# A nanobody against a ribonuclease P protein

A lone aspartate stood out in the target site, the only acidic residue in a patch of helix, strand and loop rich in arginine. The target was the ribonuclease P protein component from Nitrosomonadales. All structures and binding outcomes here were computed, and none came from an assay.

Target sequence: MCVLPFDARETFPACRRLRQRTEFELALRADCFSNKWFSVYIRKNESGYSRLGIIVSKRSMPKAVSRNFAKRLIRNIFRIHFSAEAPVDLVVRARRQFDSENSAEGRKALIELFQSVRT

Starting nanobody: EVQLVESGGGVVQPGGSLRLSCAASGFTDNNNPMYWYRQAAGIERELIARITFSGFTKYVDSVKGRFTISRDNSENTMYLQMNSLRAEDTGLYYCAKDYLDGDDPPVTIWGQGTLVTVSS

Here is the predicted structure of the unmutated complex.
Amino acid sequence: MCVLPFDARETFPACRRLRQRTEFELALRADCFSNKWFSVYIRKNESGYSRLGIIVSKRSMPKAVSRNFAKRLIRNIFRIHFSAEAPVDLVVRARRQFDSENSAEGRKALIELFQSVRT
Amino acid sequence: EVQLVESGGGVVQPGGSLRLSCAASGFTDNNNPMYWYRQAAGIERELIARITFSGFTKYVDSVKGRFTISRDNSENTMYLQMNSLRAEDTGLYYCAKDYLDGDDPPVTIWGQGTLVTVSS
């Protein structure tokens, strides 16, 4: 059983992550929802539970600390605000950097996109 | 050069039907949703239906069961089949699609609108 812990201090399980390039490519050709901060791609999967892929490029976020912060934020929002049982692969692409001063805006923006997706 | 062009509006009696079309051209990002809005006189523009690239749909309650949104991705065209039309459906109907240009915030592209008049 692939459990996704609610507590963000727990490890984000490997079974919940998209890892292979082909999985990303398939999702990126599927439905897309976007705002200023993010693009979210969604595709039905065979796994039977939701999985997450993250794209934070060096072009949009040159510093590794910024990319790691964005990844942690995205994982946290996913485990709290997206259905663990939905049989879909999500790929979240960050379009802008996040810092402590605008992380609240980014958090809200991603929650709003998750609400737009397949409701 | 990105452009949306609506067509198919006209005058119809209550209970009648119309089919609207929205042709998209110049977009490089094909997998975003497309939308129908309408605007009656003295009222703000209202979202009435959305369709995703893969074909999932959402409607406002006032049109559910009467209107059907569809899209032909090979022709870059969206449609709205309007059945059981009522006087309150009278208005200017717009299609909309977000356009993403690099790192800039999405810009909503609107058509010019097509007029639907439901009148006995």

Numbering ran sequentially along each chain, without an antibody scheme. Each step made one or more swaps in the parent, the best binder up to that point. The starting nanobody could not be placed reliably on the target.

## The three CDR loops

Step 1. On a quick pass, Asn31Phe + Pro105Glu + Pro106Trp seemed to hurt predicted binding. The swaps put an aromatic ring in CDR1 and replaced two rigid CDR3 prolines with an acid and a bulky indole. Neither parent nor variant had a dependable pose, so contacts could not explain the loss.

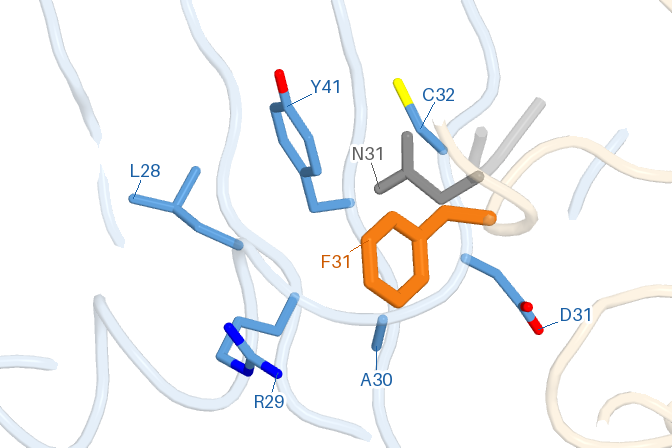
Asn31Phe near target Leu28, Ala30 and Cys32, with the old side chain gray, the new one orange and target residues blue. Dashes in these pictures mark polar contacts in a single prediction; a bond that most other predictions lack is treated as absent in the text.

Step 2. Phe53Lys + Lys58Thr + Pro106Glu rendered the nanobody a less potent binder in the prediction. CDR2 lost a ring and had a positive charge relocated, while the already acidic CDR3 gained another acid. The binding position stayed uncertain, and the swaps were dropped.

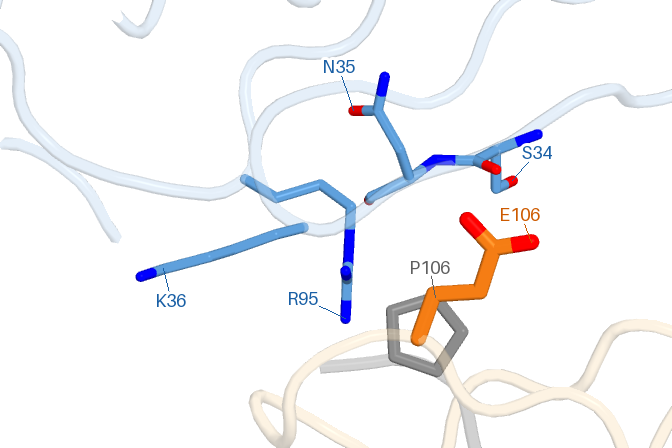
Pro106Glu with target Ser34, Asn35, Lys36 and Arg95.

Step 3. Computed affinity decreased from the parent's after Arg50Thr + Phe53Glu + Gly102Asp. All three swaps, two in CDR2 and one in CDR3, made the binder more negative. That might have suited a basic target, but no clear pose emerged, and the parent stayed.

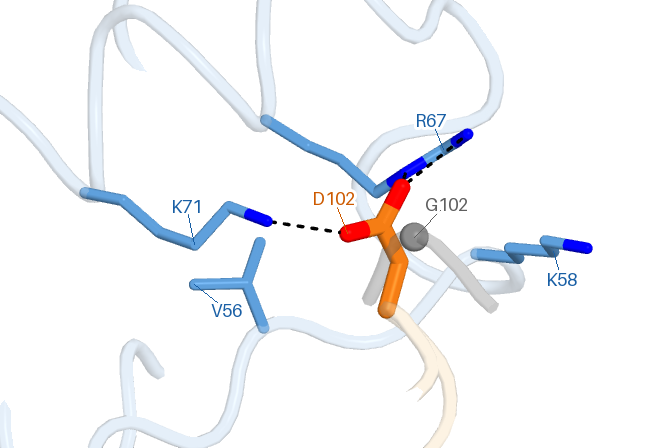
Gly102Asp near target Val56, Lys58, Arg67 and Lys71, with the old binder laid onto the new pose.

Step 4. Asn31Trp + Arg50Met + Phe53Arg was predicted to be detrimental relative to the parent. CDR1 gained a large ring, and the CDR2 arginine effectively moved from position 50 to 53. Without a trustworthy placement the cause remained open, and the variant was set aside.

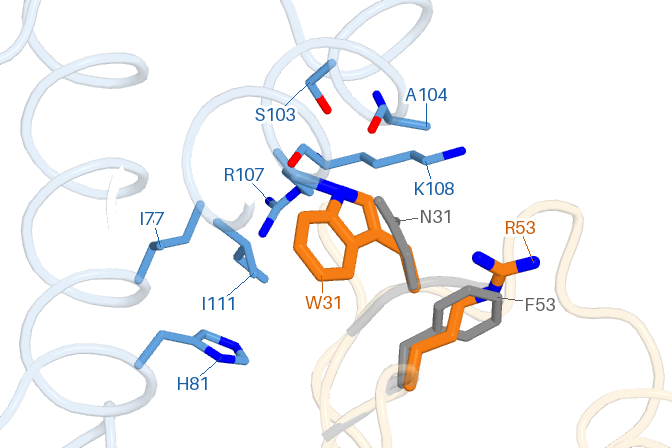
Asn31Trp and Phe53Arg near target Ile77, His81, Arg107 and Ile111, with the old binder laid onto the new pose.

Step 5. Pro106Tyr alone seemed to hurt modelled binding. It exchanged a backbone-constraining CDR3 residue for a broad aromatic one, and the nanobody still found no definite position. The starting design remained the parent.

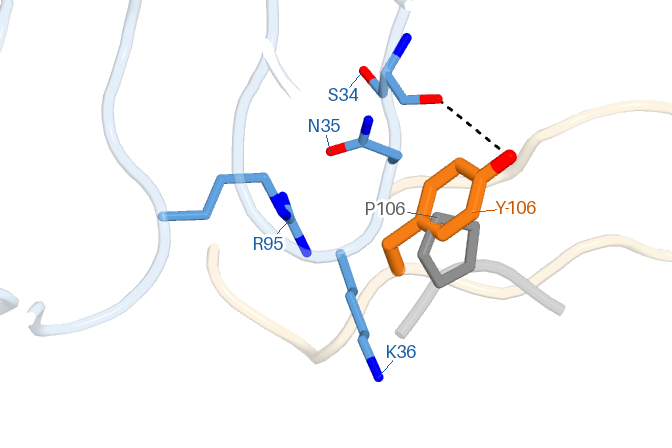
Pro106Tyr beside target Ser34, Asn35, Lys36 and Arg95.

## CDR2 and the target's Asp31 loop

Step 6. Phe56Arg made the nanobody a more potent binder in the model, and the variant became the parent. A credible pose appeared, in which the new CDR2 arginine formed a salt bridge with target Asp31 and a hydrogen bond to the backbone of target Val117. Arginine can pair with a carboxylate while also donating to a carbonyl, neither of which phenylalanine can do. This link to both a target loop and the C-terminal helix probably anchored the complex.

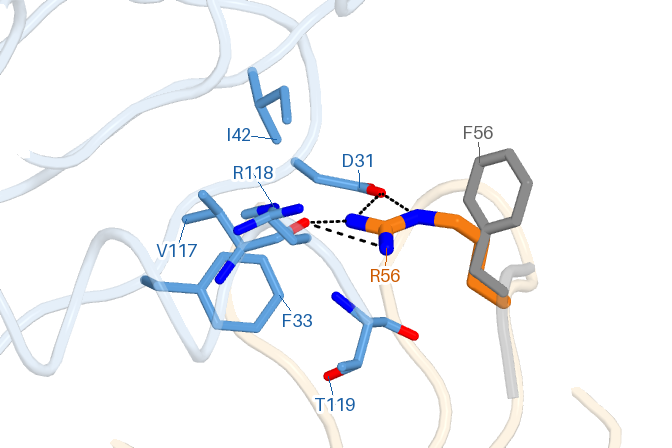
Phe56Arg among target Asp31, Phe33, Val117 and Arg118.

Step 7. Predicted affinity fell sharply following Asn31Tyr + Arg56Lys + Pro105Asp, and the parent was retained. In the parent, CDR1 Asn31 hydrogen-bonded to the backbone of target Leu28 and Ala30, and CDR3 Pro105 rested against target Lys36. The variant had no reliable pose. Lysine preserved the charge at position 56 but lacked arginine's forked set of donors, and tyrosine may have been too large for the asparagine's place. The three effects could not be separated.

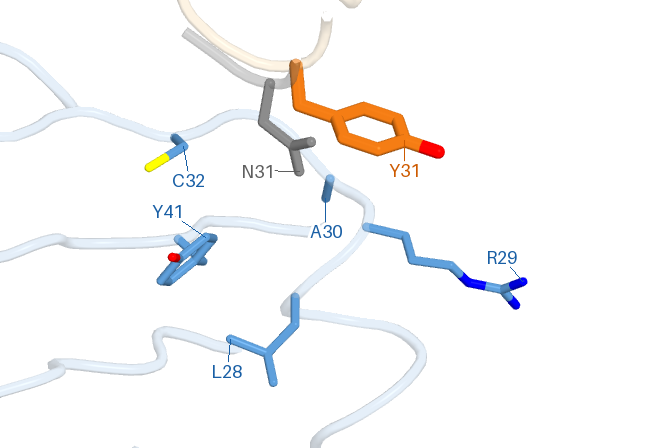
Asn31Tyr with target Leu28, Arg29, Ala30, Cys32 and Tyr41.

## CDR3 and the target's basic residues

Step 8. Asp103Tyr + Pro105Gly + Pro106Tyr was predicted to benefit binding, and all three swaps were carried forward. Binder position 103 traded a salt bridge with target Arg59 for packing against it. Gly105 gave up the proline's contact with target Lys36 and hydrogen-bonded through its backbone to target Arg95. Tyr106 covered target Ser34 and Asn35, as proline had, and also reached Lys36. Binder Asn32 gained a hydrogen bond to target Ser34, while binder Leu100 lost its packing there.

Tyrosine rings lie well against the long side chains of arginine and lysine, which may have helped. Since Pro106Tyr alone had fared worse in step 5, any benefit from it presumably depended on Arg56 or the neighboring swaps.

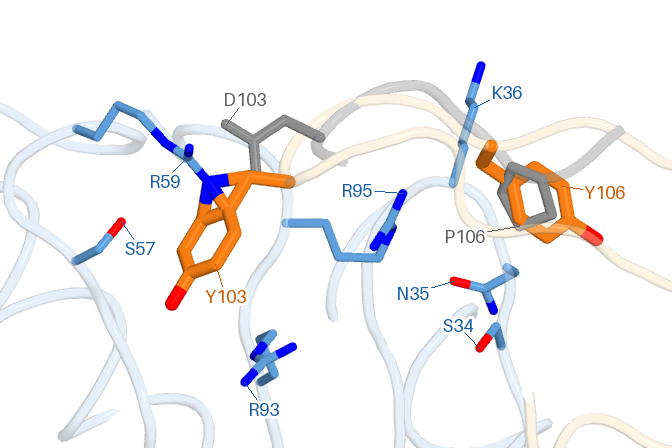
Pro106Tyr and Asp103Tyr with target Ser34, Asn35, Lys36, Arg59 and Arg95.

Step 9. At a quick look, Asp104Glu seemed binding-neutral in the calculation and was not kept. The backbone hydrogen bond from this CDR3 position to target Arg95 faded to a glancing contact, while binder Leu100 regained its packing on target Ser34. The charge was unchanged, and the small loss and gain may have cancelled.

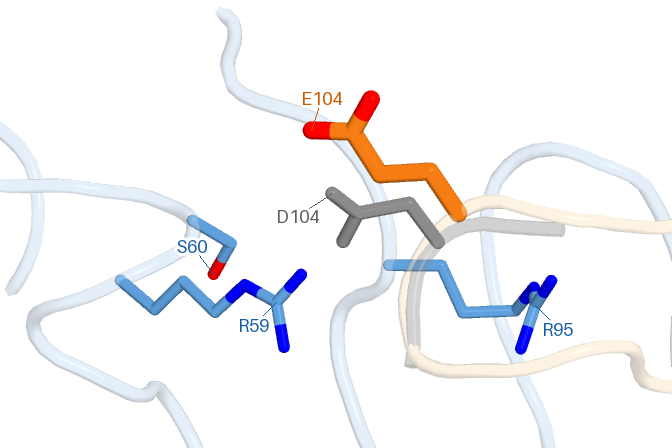
Asp104Glu near target Arg59, Ser60 and Arg95.

## The target's Cys32 strand and C terminus

Step 10. Asn32Leu left the nanobody less potent in predicted binding, so the parent stood. The CDR1 asparagine had hydrogen-bonded to target Ser34, whereas leucine lay against target Cys32 and Phe33. In this background, the new nonpolar contact apparently did not repay the lost polar one.

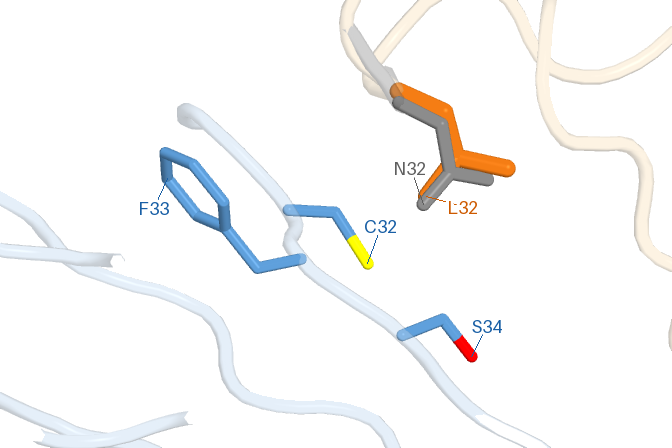
Asn32Leu against target Cys32, Phe33 and Ser34.

Step 11. With the parent as reference, computed affinity dropped steeply after Arg56Ile, which was discarded. Arg56 had held the salt bridge to target Asp31 and, in this parent, hydrogen bonds to the backbone of target Val117 and Arg118. Isoleucine, short and nonpolar, only grazed Asp31. The backbone bond from binder Asp104 to target Arg95 also went. As a single swap, this tied a large loss directly to position 56.

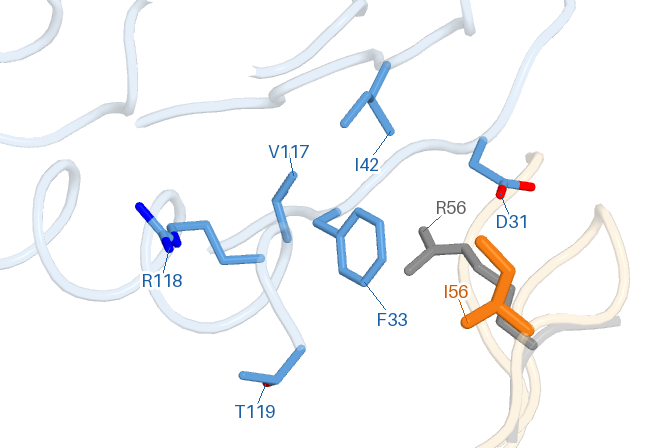
Arg56Ile with target Asp31, Phe33, Val117 and Arg118.

Step 12. Pro33Ile + Arg56Phe + Lys58Tyr was expected to be strongly detrimental to binding and was not adopted. In the parent, CDR1 Pro33 sat against target Phe33, and CDR2 Lys58 just brushed target Thr119. The variant could no longer be placed with confidence. Removing the arginine was a plausible cause, although the other swaps may have contributed.

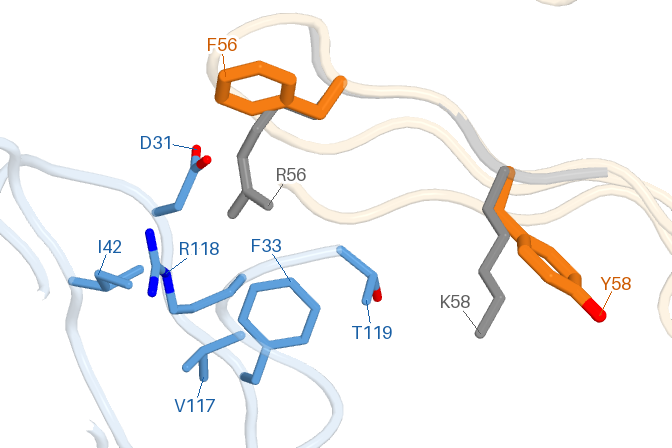
Arg56Phe and Lys58Tyr near target Asp31, Val117 and Thr119, with the variant laid onto the earlier design's pose.

Step 13. Asn32Leu + Arg56Phe + Tyr106Pro seemed to hurt predicted binding badly, and the parent was unchanged. A pose survived, but each CDR gave something up. Leu32 packed against target Cys32 and Ser34 without the asparagine's hydrogen bond, Phe56 scarcely reached target Asp31, and Pro106 kept target Ser34 and Asn35 but lost Lys36. As with isoleucine, a nonpolar side chain at position 56 had no means of pairing with the target's acid.

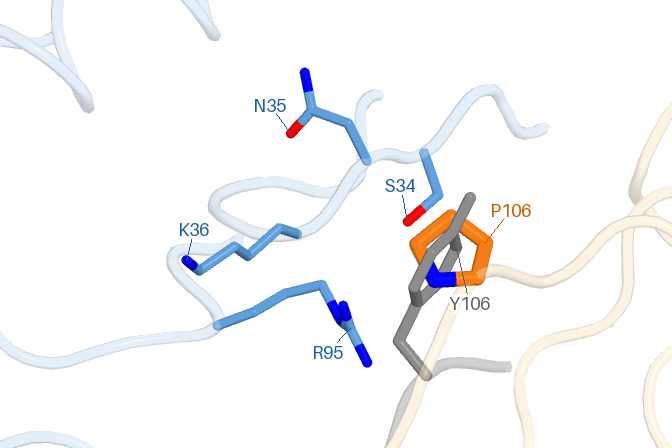
Tyr106Pro beside target Ser34, Asn35, Lys36 and Arg95.

## The CDR2 and CDR3 sides of the interface

Step 14. Phe53Met + Gly105Asn + Tyr106Thr rendered modelled binding weaker and was dropped. In CDR2, Met53 preserved the backbone hydrogen bond to target Asp31 and added packing on target Ala30. In CDR3, Asn105 lost glycine's backbone bond and only skimmed target Arg95 and Arg96. Thr106 hydrogen-bonded to that Arg95 but surrendered the tyrosine's coverage of target Ser34 to Lys36.

Binder Tyr103 also lost its packing on target Arg59, and binder Arg56 its bond to the backbone of target Arg118. The new contacts apparently could not offset these scattered losses.

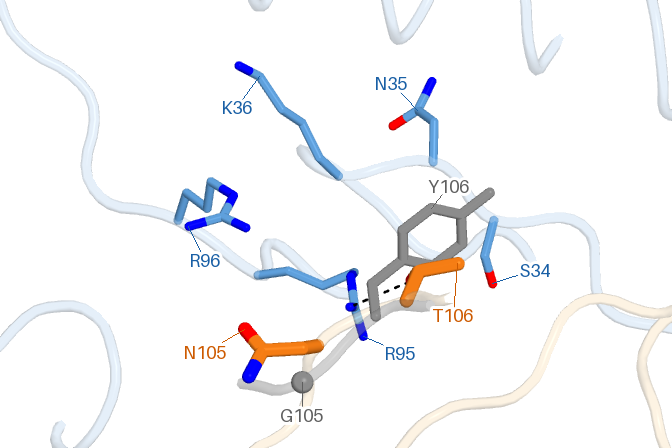
Tyr106Thr and Gly105Asn with target Ser34, Lys36, Arg95 and Arg96.

Step 15. Predicted affinity decreased greatly following Arg56Gln, so arginine stayed. Glutamine can donate hydrogen bonds, but it is shorter and has no charge to offer target Asp31, and the pose became uncertain. Polarity alone appeared insufficient at this position.

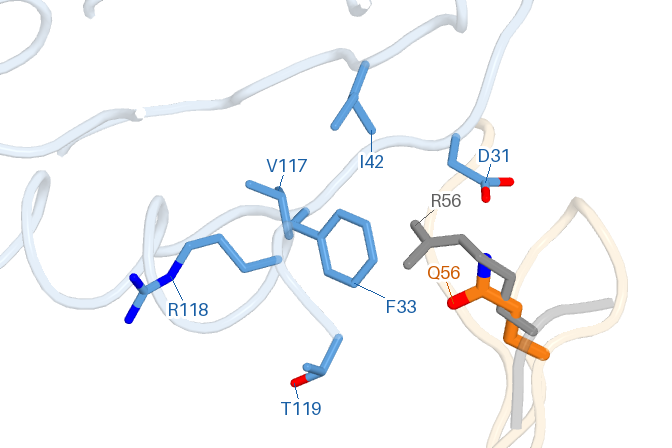
Arg56Gln among target Asp31, Phe33, Val117 and Arg118.

Step 16. Asp98Ser was likely neutral for binding, by the prediction, and was not carried forward. This CDR3 aspartate had made only marginal contact with target Ser34, and serine made no lasting contact with the target. The interface seemed to depend little on that acid.

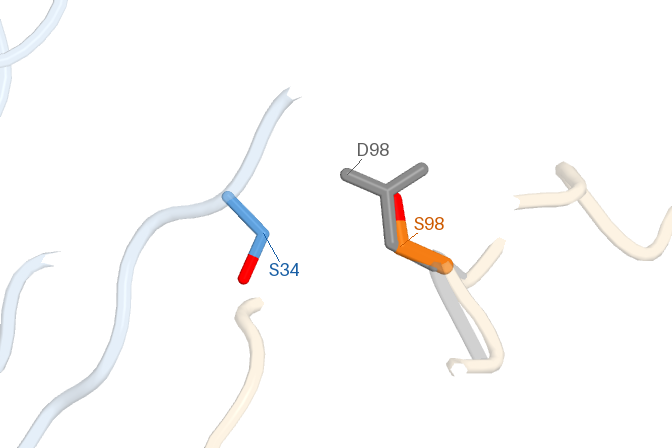
Asp98Ser near target Ser34.

## The target's strand and its flanks

Step 17. On a quick pass, Asn32Leu + Lys58Leu + Asp104Glu seemed to help predicted binding, and the variant became the parent. Leu32 again exchanged the hydrogen bond to target Ser34 for packing on Cys32 and Phe33. Leu58, like the lysine, hardly met target Thr119. Glu104 lost the backbone bond to target Arg95 and lay loosely by it and Arg96. New hydrogen bonds arose at unchanged positions, from binder Arg50 to target Thr119 and from binder Tyr106 to the backbone of target Ser34.

Alone, Asn32Leu had been unfavorable and Asp104Glu neutral, and Lys58Leu was never tried singly. The gain therefore belonged to the combination, perhaps through a small adjustment in how the loops sat.

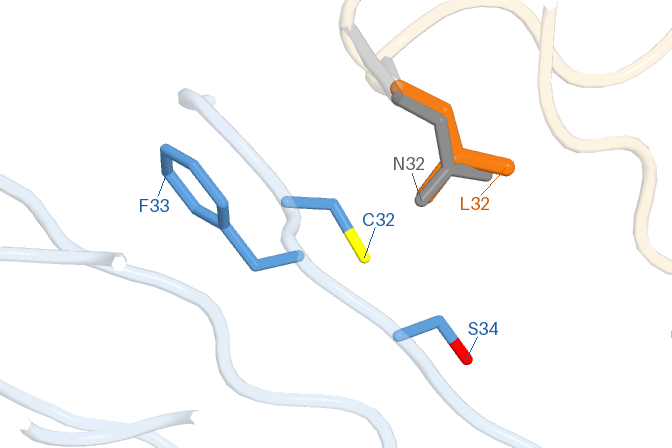
Asn32Leu beside target Cys32, Phe33 and Ser34.

Step 18. Leu32Asn + Tyr103Asp + Glu104Asp made the nanobody a far less potent binder in the model, and the parent was kept. Asn32 touched target Cys32 to Ser34 only lightly and did not recover its earlier hydrogen bond. Asp103 formed a salt bridge with target Arg59, where tyrosine had supplied both packing and a hydrogen bond. Asp104 had no stable target contact, and binder Arg50 came off target Phe33. The salt bridge apparently could not make up for the lost packing, though no single swap could be blamed.

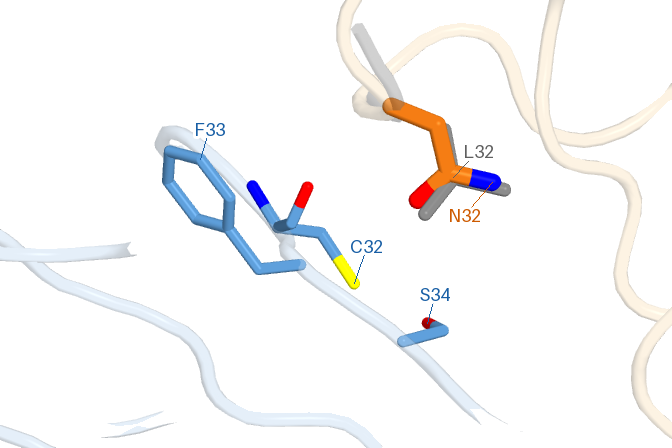
Leu32Asn with target Cys32, Phe33 and Ser34.

## The whole interface

The best design was the one from step 17, which differed from the start by Asn32Leu + Phe56Arg + Lys58Leu + Asp103Tyr + Asp104Glu + Pro105Gly + Pro106Tyr. It was predicted to bind far better than the starting nanobody, with moderate confidence in the modelled interface.

Final nanobody: EVQLVESGGGVVQPGGSLRLSCAASGFTDNNLPMYWYRQAAGIERELIARITFSGRTLYVDSVKGRFTISRDNSENTMYLQMNSLRAEDTGLYYCAKDYLDGYEGYVTIWGQGTLVTVSS

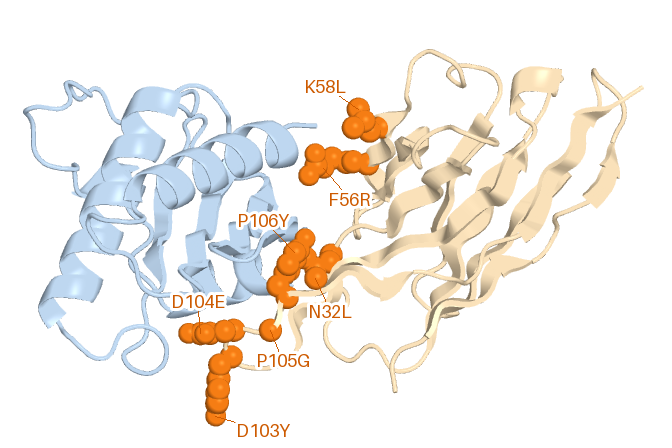
The final complex, with the target pale blue, the binder pale orange and side chains that differ from the start as orange spheres.

The predictions most clearly favored arginine at binder position 56, joining target Asp31 to the backbone at target Val117. Binder Thr52, Ser54 and the backbone of Phe53 added hydrogen bonds to the same aspartate. Nearby, the small amide of binder Asn31 bonded to the target backbone from Leu28 to Ala30, while its own backbone paired with target Cys32. Binder Leu32, Pro33, Arg50 and Thr52 gathered around target Phe33, and Arg50 also bonded to target Thr119. Leucine at 32 was favored only in company with Leu58 and Glu104.

In CDR3, the predictions favored a set of three: tyrosine at 103 against target Arg59, glycine at 105 offering its backbone to target Arg95, and tyrosine at 106 along target Ser34 to Lys36. Binder positions 98 and 104 each tolerated a modest single swap.

The main thing to avoid was an uncharged residue at position 56, and even lysine there appeared only in a much poorer variant. Combinations that removed either of those CDR3 tyrosines were disfavored too, as were those that added acids to the starting loops. Basic as this target was, the predictions preferred an arginine on the site's one acid, supported by backbone hydrogen bonds and aromatic packing.